# Reading a nanobody interface with Prp

The target is the ribosomal processing cysteine protease Prp from Peptoniphilus.

Target sequence: MISIEIYKKDNLFFGFKSQGHADYSNGEYDIVCAGVSTLTQTLYFYLQDKGITDVEESQKQGYLYYKVKKNIEKPEVQAAFEFMLTGLELLKNNYSKYIKLKIMEVQND

Starting nanobody, numbered sequentially along the chain: EVQLLESGGGLVQPGGSLRLSCAASGRIDGSYDMAWFRQAPGKERELVSEILEGDIRAYADSVKGRFTISRDNSKNTLYLQMNSLKPEDTAVYYCNALEVGGEDPVDYWGQGTLVTVSS

Predicted structure:
Amino acid sequence: MISIEIYKKDNLFFGFKSQGHADYSNGEYDIVCAGVSTLTQTLYFYLQDKGITDVEESQKQGYLYYKVKKNIEKPEVQAAFEFMLTGLELLKNNYSKYIKLKIMEVQND
Amino acid sequence: EVQLLESGGGLVQPGGSLRLSCAASGRIDGSYDMAWFRQAPGKERELVSEILEGDIRAYADSVKGRFTISRDNSKNTLYLQMNSLKPEDTAVYYCNALEVGGEDPVDYWGQGTLVTVSS
């Protein structure tokens, strides 16, 4: 099972967390993991190429956390998150046993 | 290794409030992502709220504005303040700790506490 959380604040996407069991002995899990990894890594490198570099990230085996700290409202940032979310929804629709996808709202303190 | 124990569940009328507590046997500060999940009868376990690195507090849309997650590191305790409770909030609520400070992430789960919202 791969769990993906997409974070919004004030109706703007700004980050995500991906966590899941890496099962290198199971080809079906490997396909889903590759798909998720491609989408999340593409988001990271695309935004970096657009000069969005004020970010936080934490990556370990089976865990990835990424947050954009500044310029979240730029159209290219929101479009990139929306594109990734669309891709993740396609994976979920085809591999629903292996993916959970949830949008989480961050509240202002 | 962390052991988690939930408390504070009970029977409450719609519109009422409850505060859930999750006591941890080990230190649960900055190296853990802490969360509340719930499971209603016949449904899958779902994420309700969490505290992430940097004290970021996130909520499922269904509980936004009604629930507040908090953490008291001096007491090694996670809280969920639940206000304006609705019948659809009826579920077993689970505390979850994800250790992210080590080499491999490790999940810890409590046994759960039952919340029933009913007239």

All structures here are predictions, and the binding outcomes are computed from them rather than measured.

## CDR3 and target Y63

Q: Binder P105, in CDR3, rests against target Y63. What does P105V do?

A: The variant ranks better and becomes the running best. Valine keeps Y63 and also reaches target K60, probably extending a small nonpolar patch.

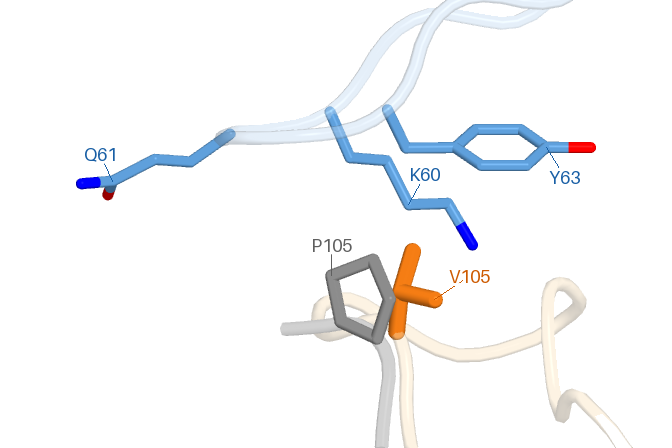
P105V near target K60, Q61 and Y63, with the old side chain gray, the new one orange and target residues blue. Each close-up shows one of several predicted models, with close polar atoms joined by dashes; the text counts only contacts that most of the models share.

Q: Binder L98 also leans on target Y63. How does L98Y fare?

A: Computed binding goes down, so leucine stays. Tyrosine keeps Y63, touches target Q19 and hydrogen-bonds to the backbone of target G62. These additions do not explain the decline, though the larger ring may fit awkwardly.

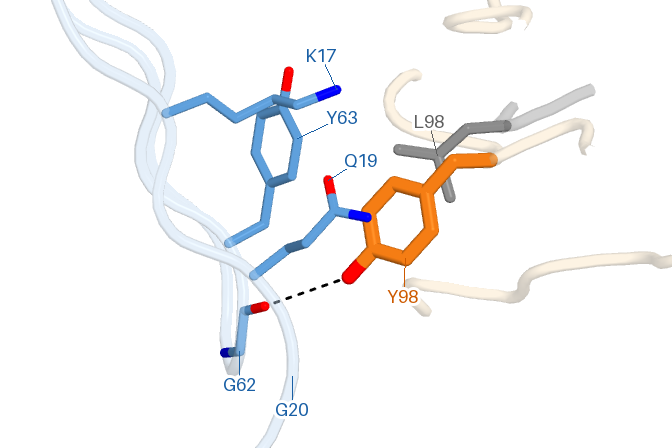
L98Y near target Q19, G62 and Y63.

## CDR2 and the target's last strand

Q: Binder I56, in CDR2, lies against target K67 and V106. What follows from I56P?

A: It ranks far worse and is dropped. Proline loses K67 and only grazes V106. It likely offers too little nonpolar reach, and it may also strain the loop.

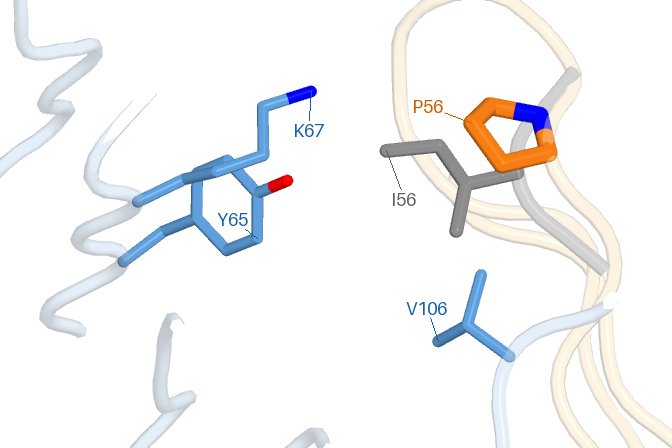
I56P near target Y65, K67 and V106.

Q: Binder R57 forms a backbone hydrogen bond with target Q107, while E103 in CDR3 just brushes target K60. What about R57F with E103N?

A: The pair ranks worse and is set aside. F57 keeps the bond and adds target D109, while N103 remains marginal. Two charges disappear, but the contacts point to no clear cause.

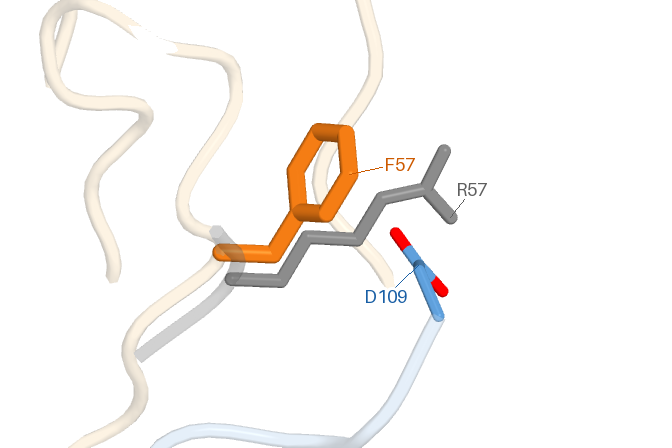
R57F near target D109.

Q: Binder Y59 pairs its backbone with target E105 and touches target Q107, and binder D104 skims target K60. How do Y59L and D104E compare?

A: Computed binding goes up, and both enter the running best. L59 keeps the same contacts, suggesting the ring is dispensable, while E104 has no lasting partner. Binder E50, L52 and I56 gain packing against target Y7, Y65 and F14, respectively, though I56 leaves V106. CDR2 may sit better, but neither replacement can be credited alone.

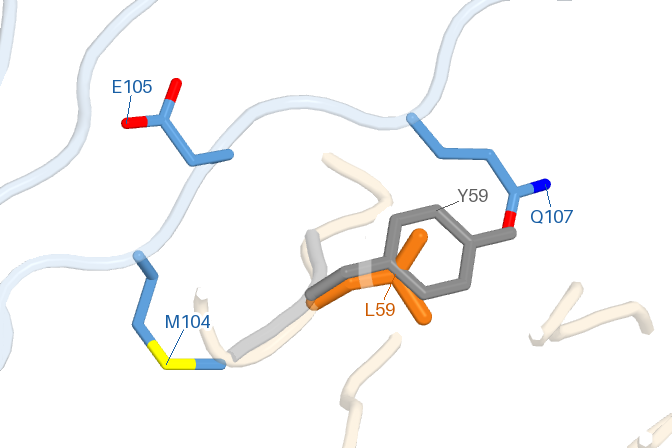
Y59L near target M104, E105 and Q107.

Q: Binder R57 now touches target Q107 as well as bonding to its backbone. Does R57K matter?

A: The ranking is about the same, and arginine stays. Lysine preserves the charge and both interactions, which plausibly makes the two interchangeable.

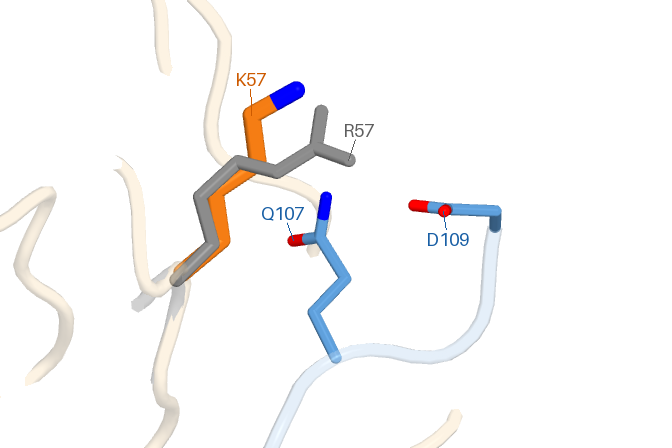
R57K near target Q107 and D109.

Q: Binder I56 now contacts target Y7, F14, Y65 and K67, and binder A58 meets target Y7 and M104. What happens with I56P and A58W?

A: Computed binding goes down sharply, and neither is kept. P56 touches only target V106, and W58 lies against M104 and E105. The nanobody repositions, losing framework bonds to target K100 and K102. Proline was already costly alone, so tryptophan's share is uncertain.

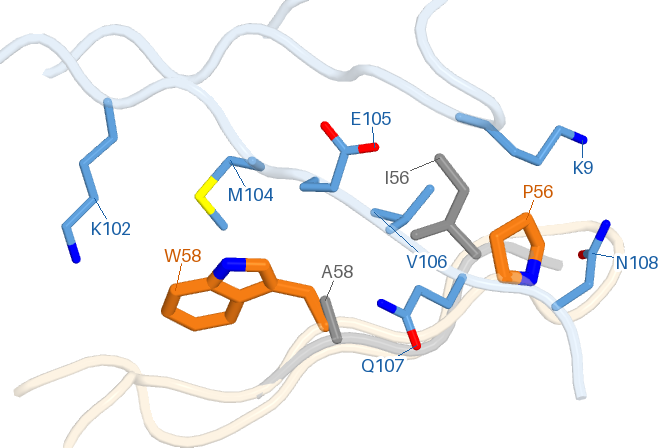
I56P and A58W near target M104, E105 and V106, with the old binder overlaid on the new pose.

Q: Binder G54 has no consistent partner, and R57 holds target Q107. What comes of G54D with R57K?

A: This variant ranks better, and both replacements carry forward. D54 forms a salt bridge with target K67 and both hydrogen-bonds to and lies against target Y65. K57 keeps arginine's contacts. Since R57K alone was neutral, the aspartate probably supplies the gain, despite nearby target E56 and some lost CDR2 packing.

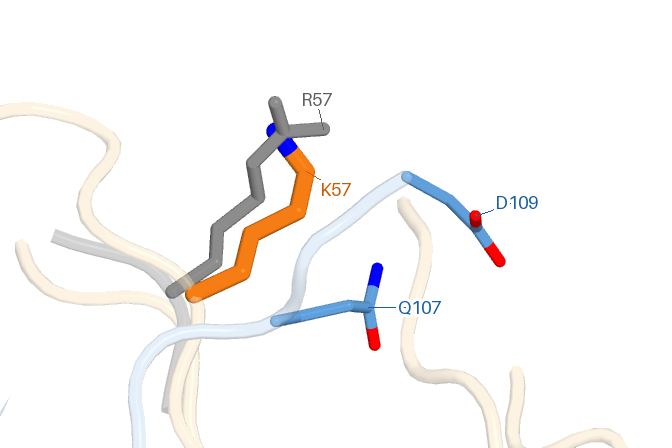
R57K near target Q107 and D109.

Q: Binder A58 sits against target M104, and G101 in CDR3 grazes target K60. What do A58T and G101K change?

A: Computed binding holds about level, leaving the running best as it is. T58 adds target Y7, E105 and V106, while K101 stays peripheral. More contacts need not mean a better fit.

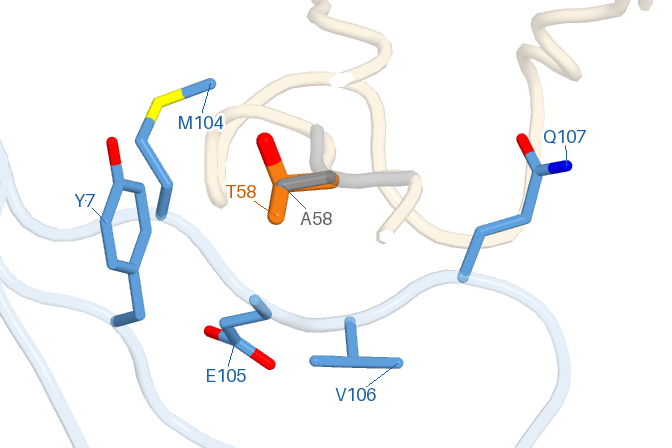
A58T near target Y7, M104, E105 and V106.

## Around target Y7, Y65 and K67

Q: Binder L52 rests on target Y7 and Y65, and D54 bonds to target Y65 and K67. How does L52F with D54A fare?

A: It ranks far worse and is discarded. F52 still touches both tyrosines, but A54 loses the aspartate's contacts. The missing polar bonds are a likely cause, although the bulkier ring could contribute.

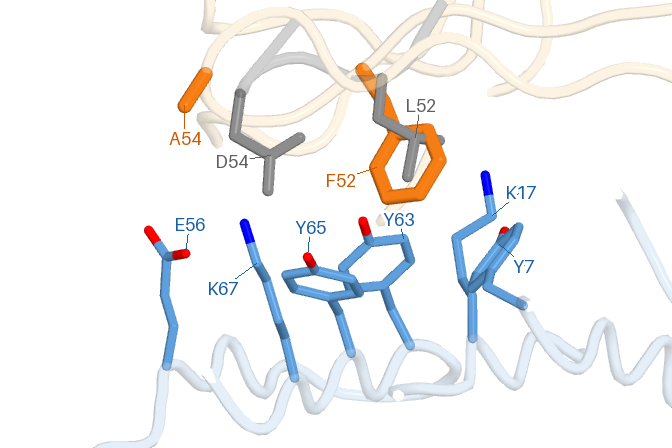
L52F and D54A near target Y7, Y65 and K67.

Q: Binder D33, in CDR1, makes a salt bridge with target K17 and a hydrogen bond to target Y63, while D54 pairs with target K67. What about D33Y and D54K?

A: Computed binding goes down steeply, so both aspartates stay. Y33 keeps the hydrogen bond and touches K17 without balancing its charge. K54 bridges to target E56, but loses Y65 and K67 and approaches target K69. One new salt bridge apparently cannot replace the two lost.

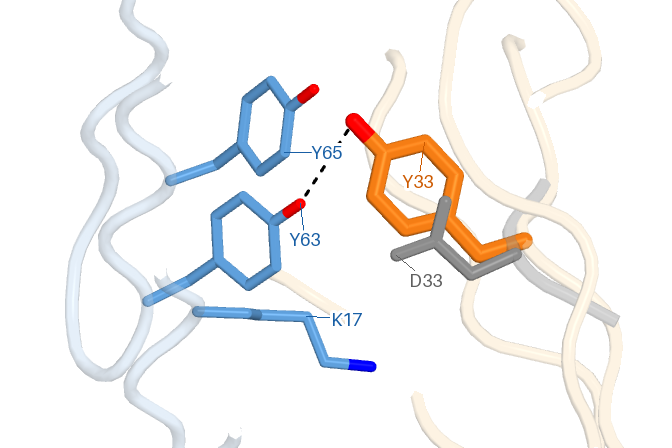
D33Y near target K17, Y63 and Y65.

Q: Binder D54 engages target Y65 and K67, and L98 touches target Y63. What is the effect of D54S with L98V?

A: The variant ranks worse and is not kept. Serine retains the Y65 interactions without the salt bridge, and valine trades Y63 for target Q19. Either loss could be responsible.

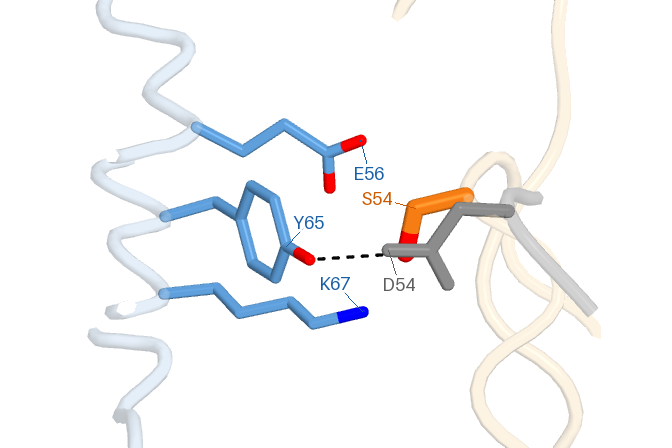
D54S near target E56, Y65 and K67.

Q: In the running best, binder I56 contacts target F14 and K67. What does I56L do?

A: There is little change in computed binding, and isoleucine stays. Leucine keeps F14 and exchanges K67 for target Y7 and V106, apparently an even trade.

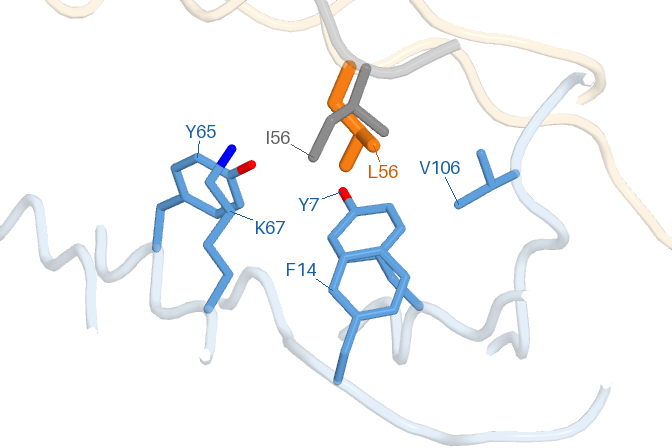
I56L near target Y7, F14, K67 and V106.

Q: What if I56M replaces that same isoleucine beside target F14 and K67?

A: It ranks about the same and is not adopted. Methionine touches only target Y7, while binder E50, L52 and A58 gain packing. The position seems to accept sizeable nonpolar chains without needing one particular partner.

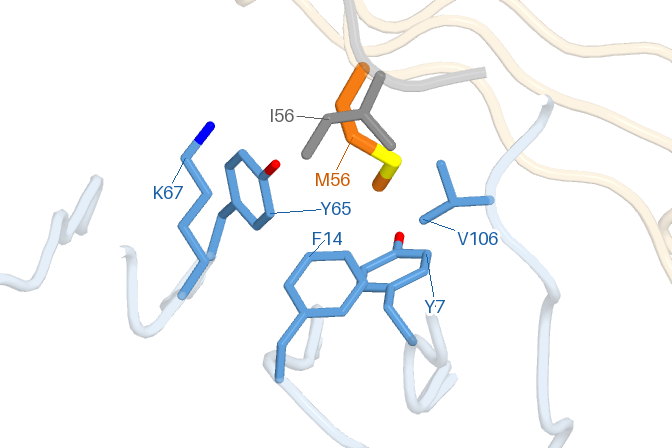
I56M near target Y7, F14 and K67.

Q: Binder L52 spans target Y7 and Y65, and G102 in CDR3 hydrogen-bonds to target K60 through the backbone. How do L52A and G102L fare?

A: Computed binding goes down a long way, and both are dropped. Alanine reaches neither tyrosine, and L102 loses the bond, merely skimming target K60 and Q61. Lost packing and a less flexible CDR3 are both plausible causes.

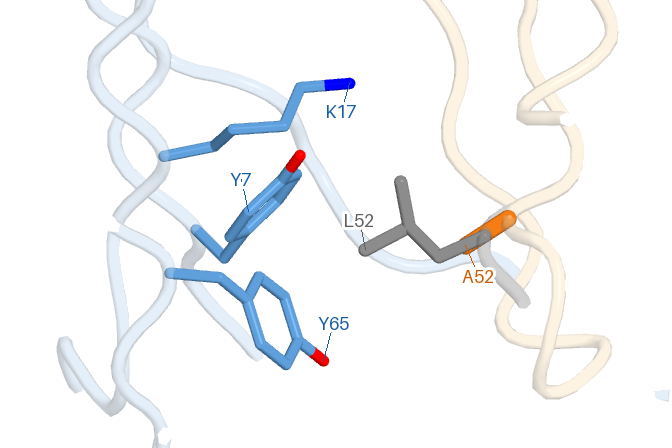
L52A near target Y7, K17 and Y65.

## Contacts with target M104, F14 and Y63

Q: Binder A58 faces target M104, and L98 faces target Y63. What results from A58R with L98Q?

A: It ranks far worse and is set aside. The complex cannot be placed reliably, so its contacts are unknown. Putting polar side chains at two packing positions may be the problem.

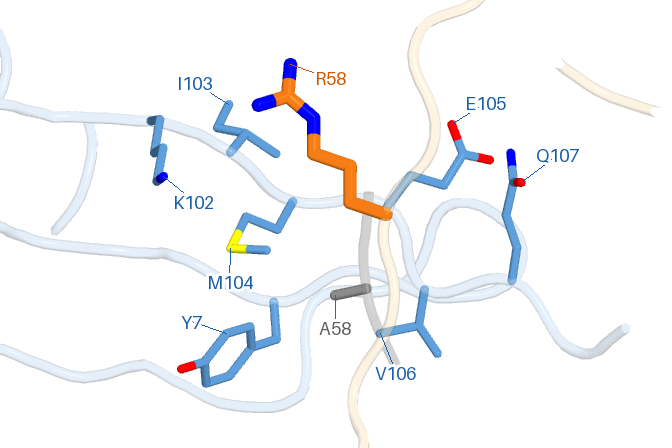
A58R near target Y7, M104 and E105.

Q: Binder A58 touches target M104, while L59 meets target E105 and Q107. What about A58I and L59H?

A: Computed binding goes down, and the running best stands. I58 adds target Y7, E105 and V106, and H59 adds a hydrogen bond to Q107. Meanwhile, binder D33 loses its bond to target Y63. Extra bulk may nudge the nanobody, but neither replacement is isolated.

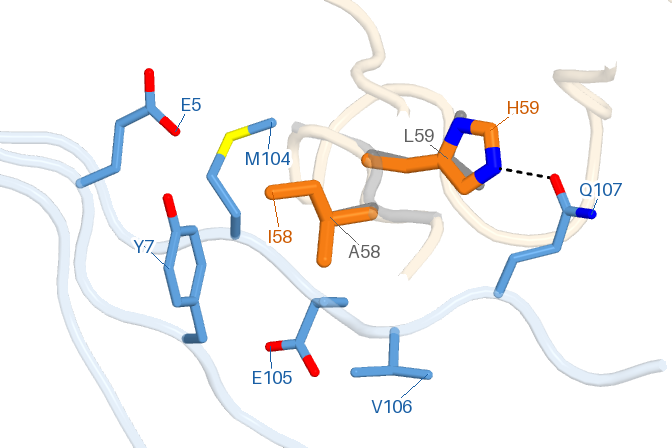
A58I and L59H near target Y7, M104, E105 and Q107.

Q: Binder I56 lies against target F14 and K67, and L98 against target Y63. How does I56D with L98F compare?

A: This pair ranks far worse and is not kept. D56 bridges to K67 but gives up F14, and F98 adds target Q19. Framework backbone bonds to target K102 and Q107 vanish. A charge probably suits position 56 poorly, though a ring at 98 also hurt earlier.

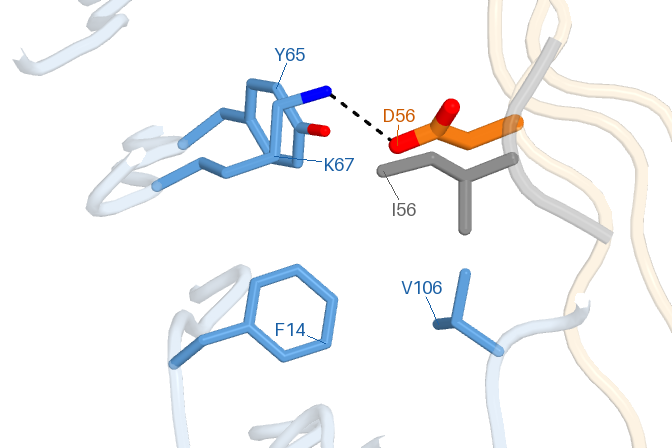
I56D near target F14, Y65 and K67.

## The whole interface

The overall best carries G54D, R57K, Y59L, D104E and P105V. It ranks far better than the start, with a confidently predicted interface.

Final sequence: EVQLLESGGGLVQPGGSLRLSCAASGRIDGSYDMAWFRQAPGKERELVSEILEDDIKALADSVKGRFTISRDNSKNTLYLQMNSLKPEDTAVYYCNALEVGGEEVVDYWGQGTLVTVSS

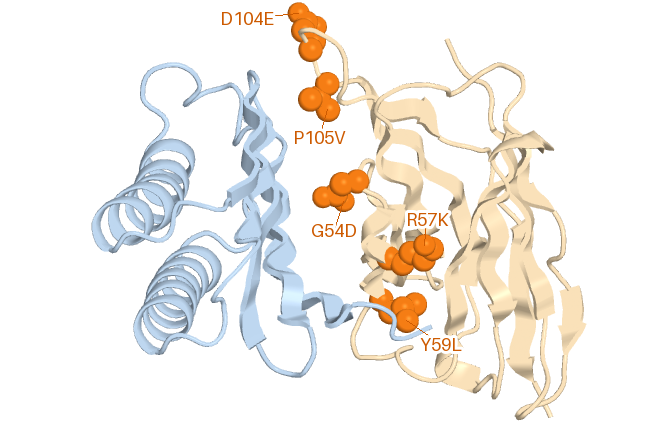
The final complex, with the target pale blue, the binder pale orange and side chains that differ from the start as orange spheres.

## What this target wants

The predictions favor acidic binder residues opposite the target's lysines: D54 for K67, D33 and E50 for K17, and framework E44 and E46 for K100 and K102. Only position 54 has nearly isolated evidence, and E44, E46 and E50 are never varied.

They also favor medium-sized nonpolar side chains against the target's aromatic residues: binder L52 at Y7 and Y65, isoleucine, leucine or methionine at 56 near F14 and Y7, and L98 and V105 at Y63. Binder 57 and 59 hold target Q107 and E105 through backbone bonds, accepting arginine or lysine at 57 and leucine at 59. Position 58 does best with small alanine or threonine.

The clearest replacements to avoid are proline at 56 and tyrosine at 98. Paired replacements also argue, less directly, against losing the acid at 33 or 54, shrinking 52, charging 56, adding bulk at 58 or replacing G102 with leucine.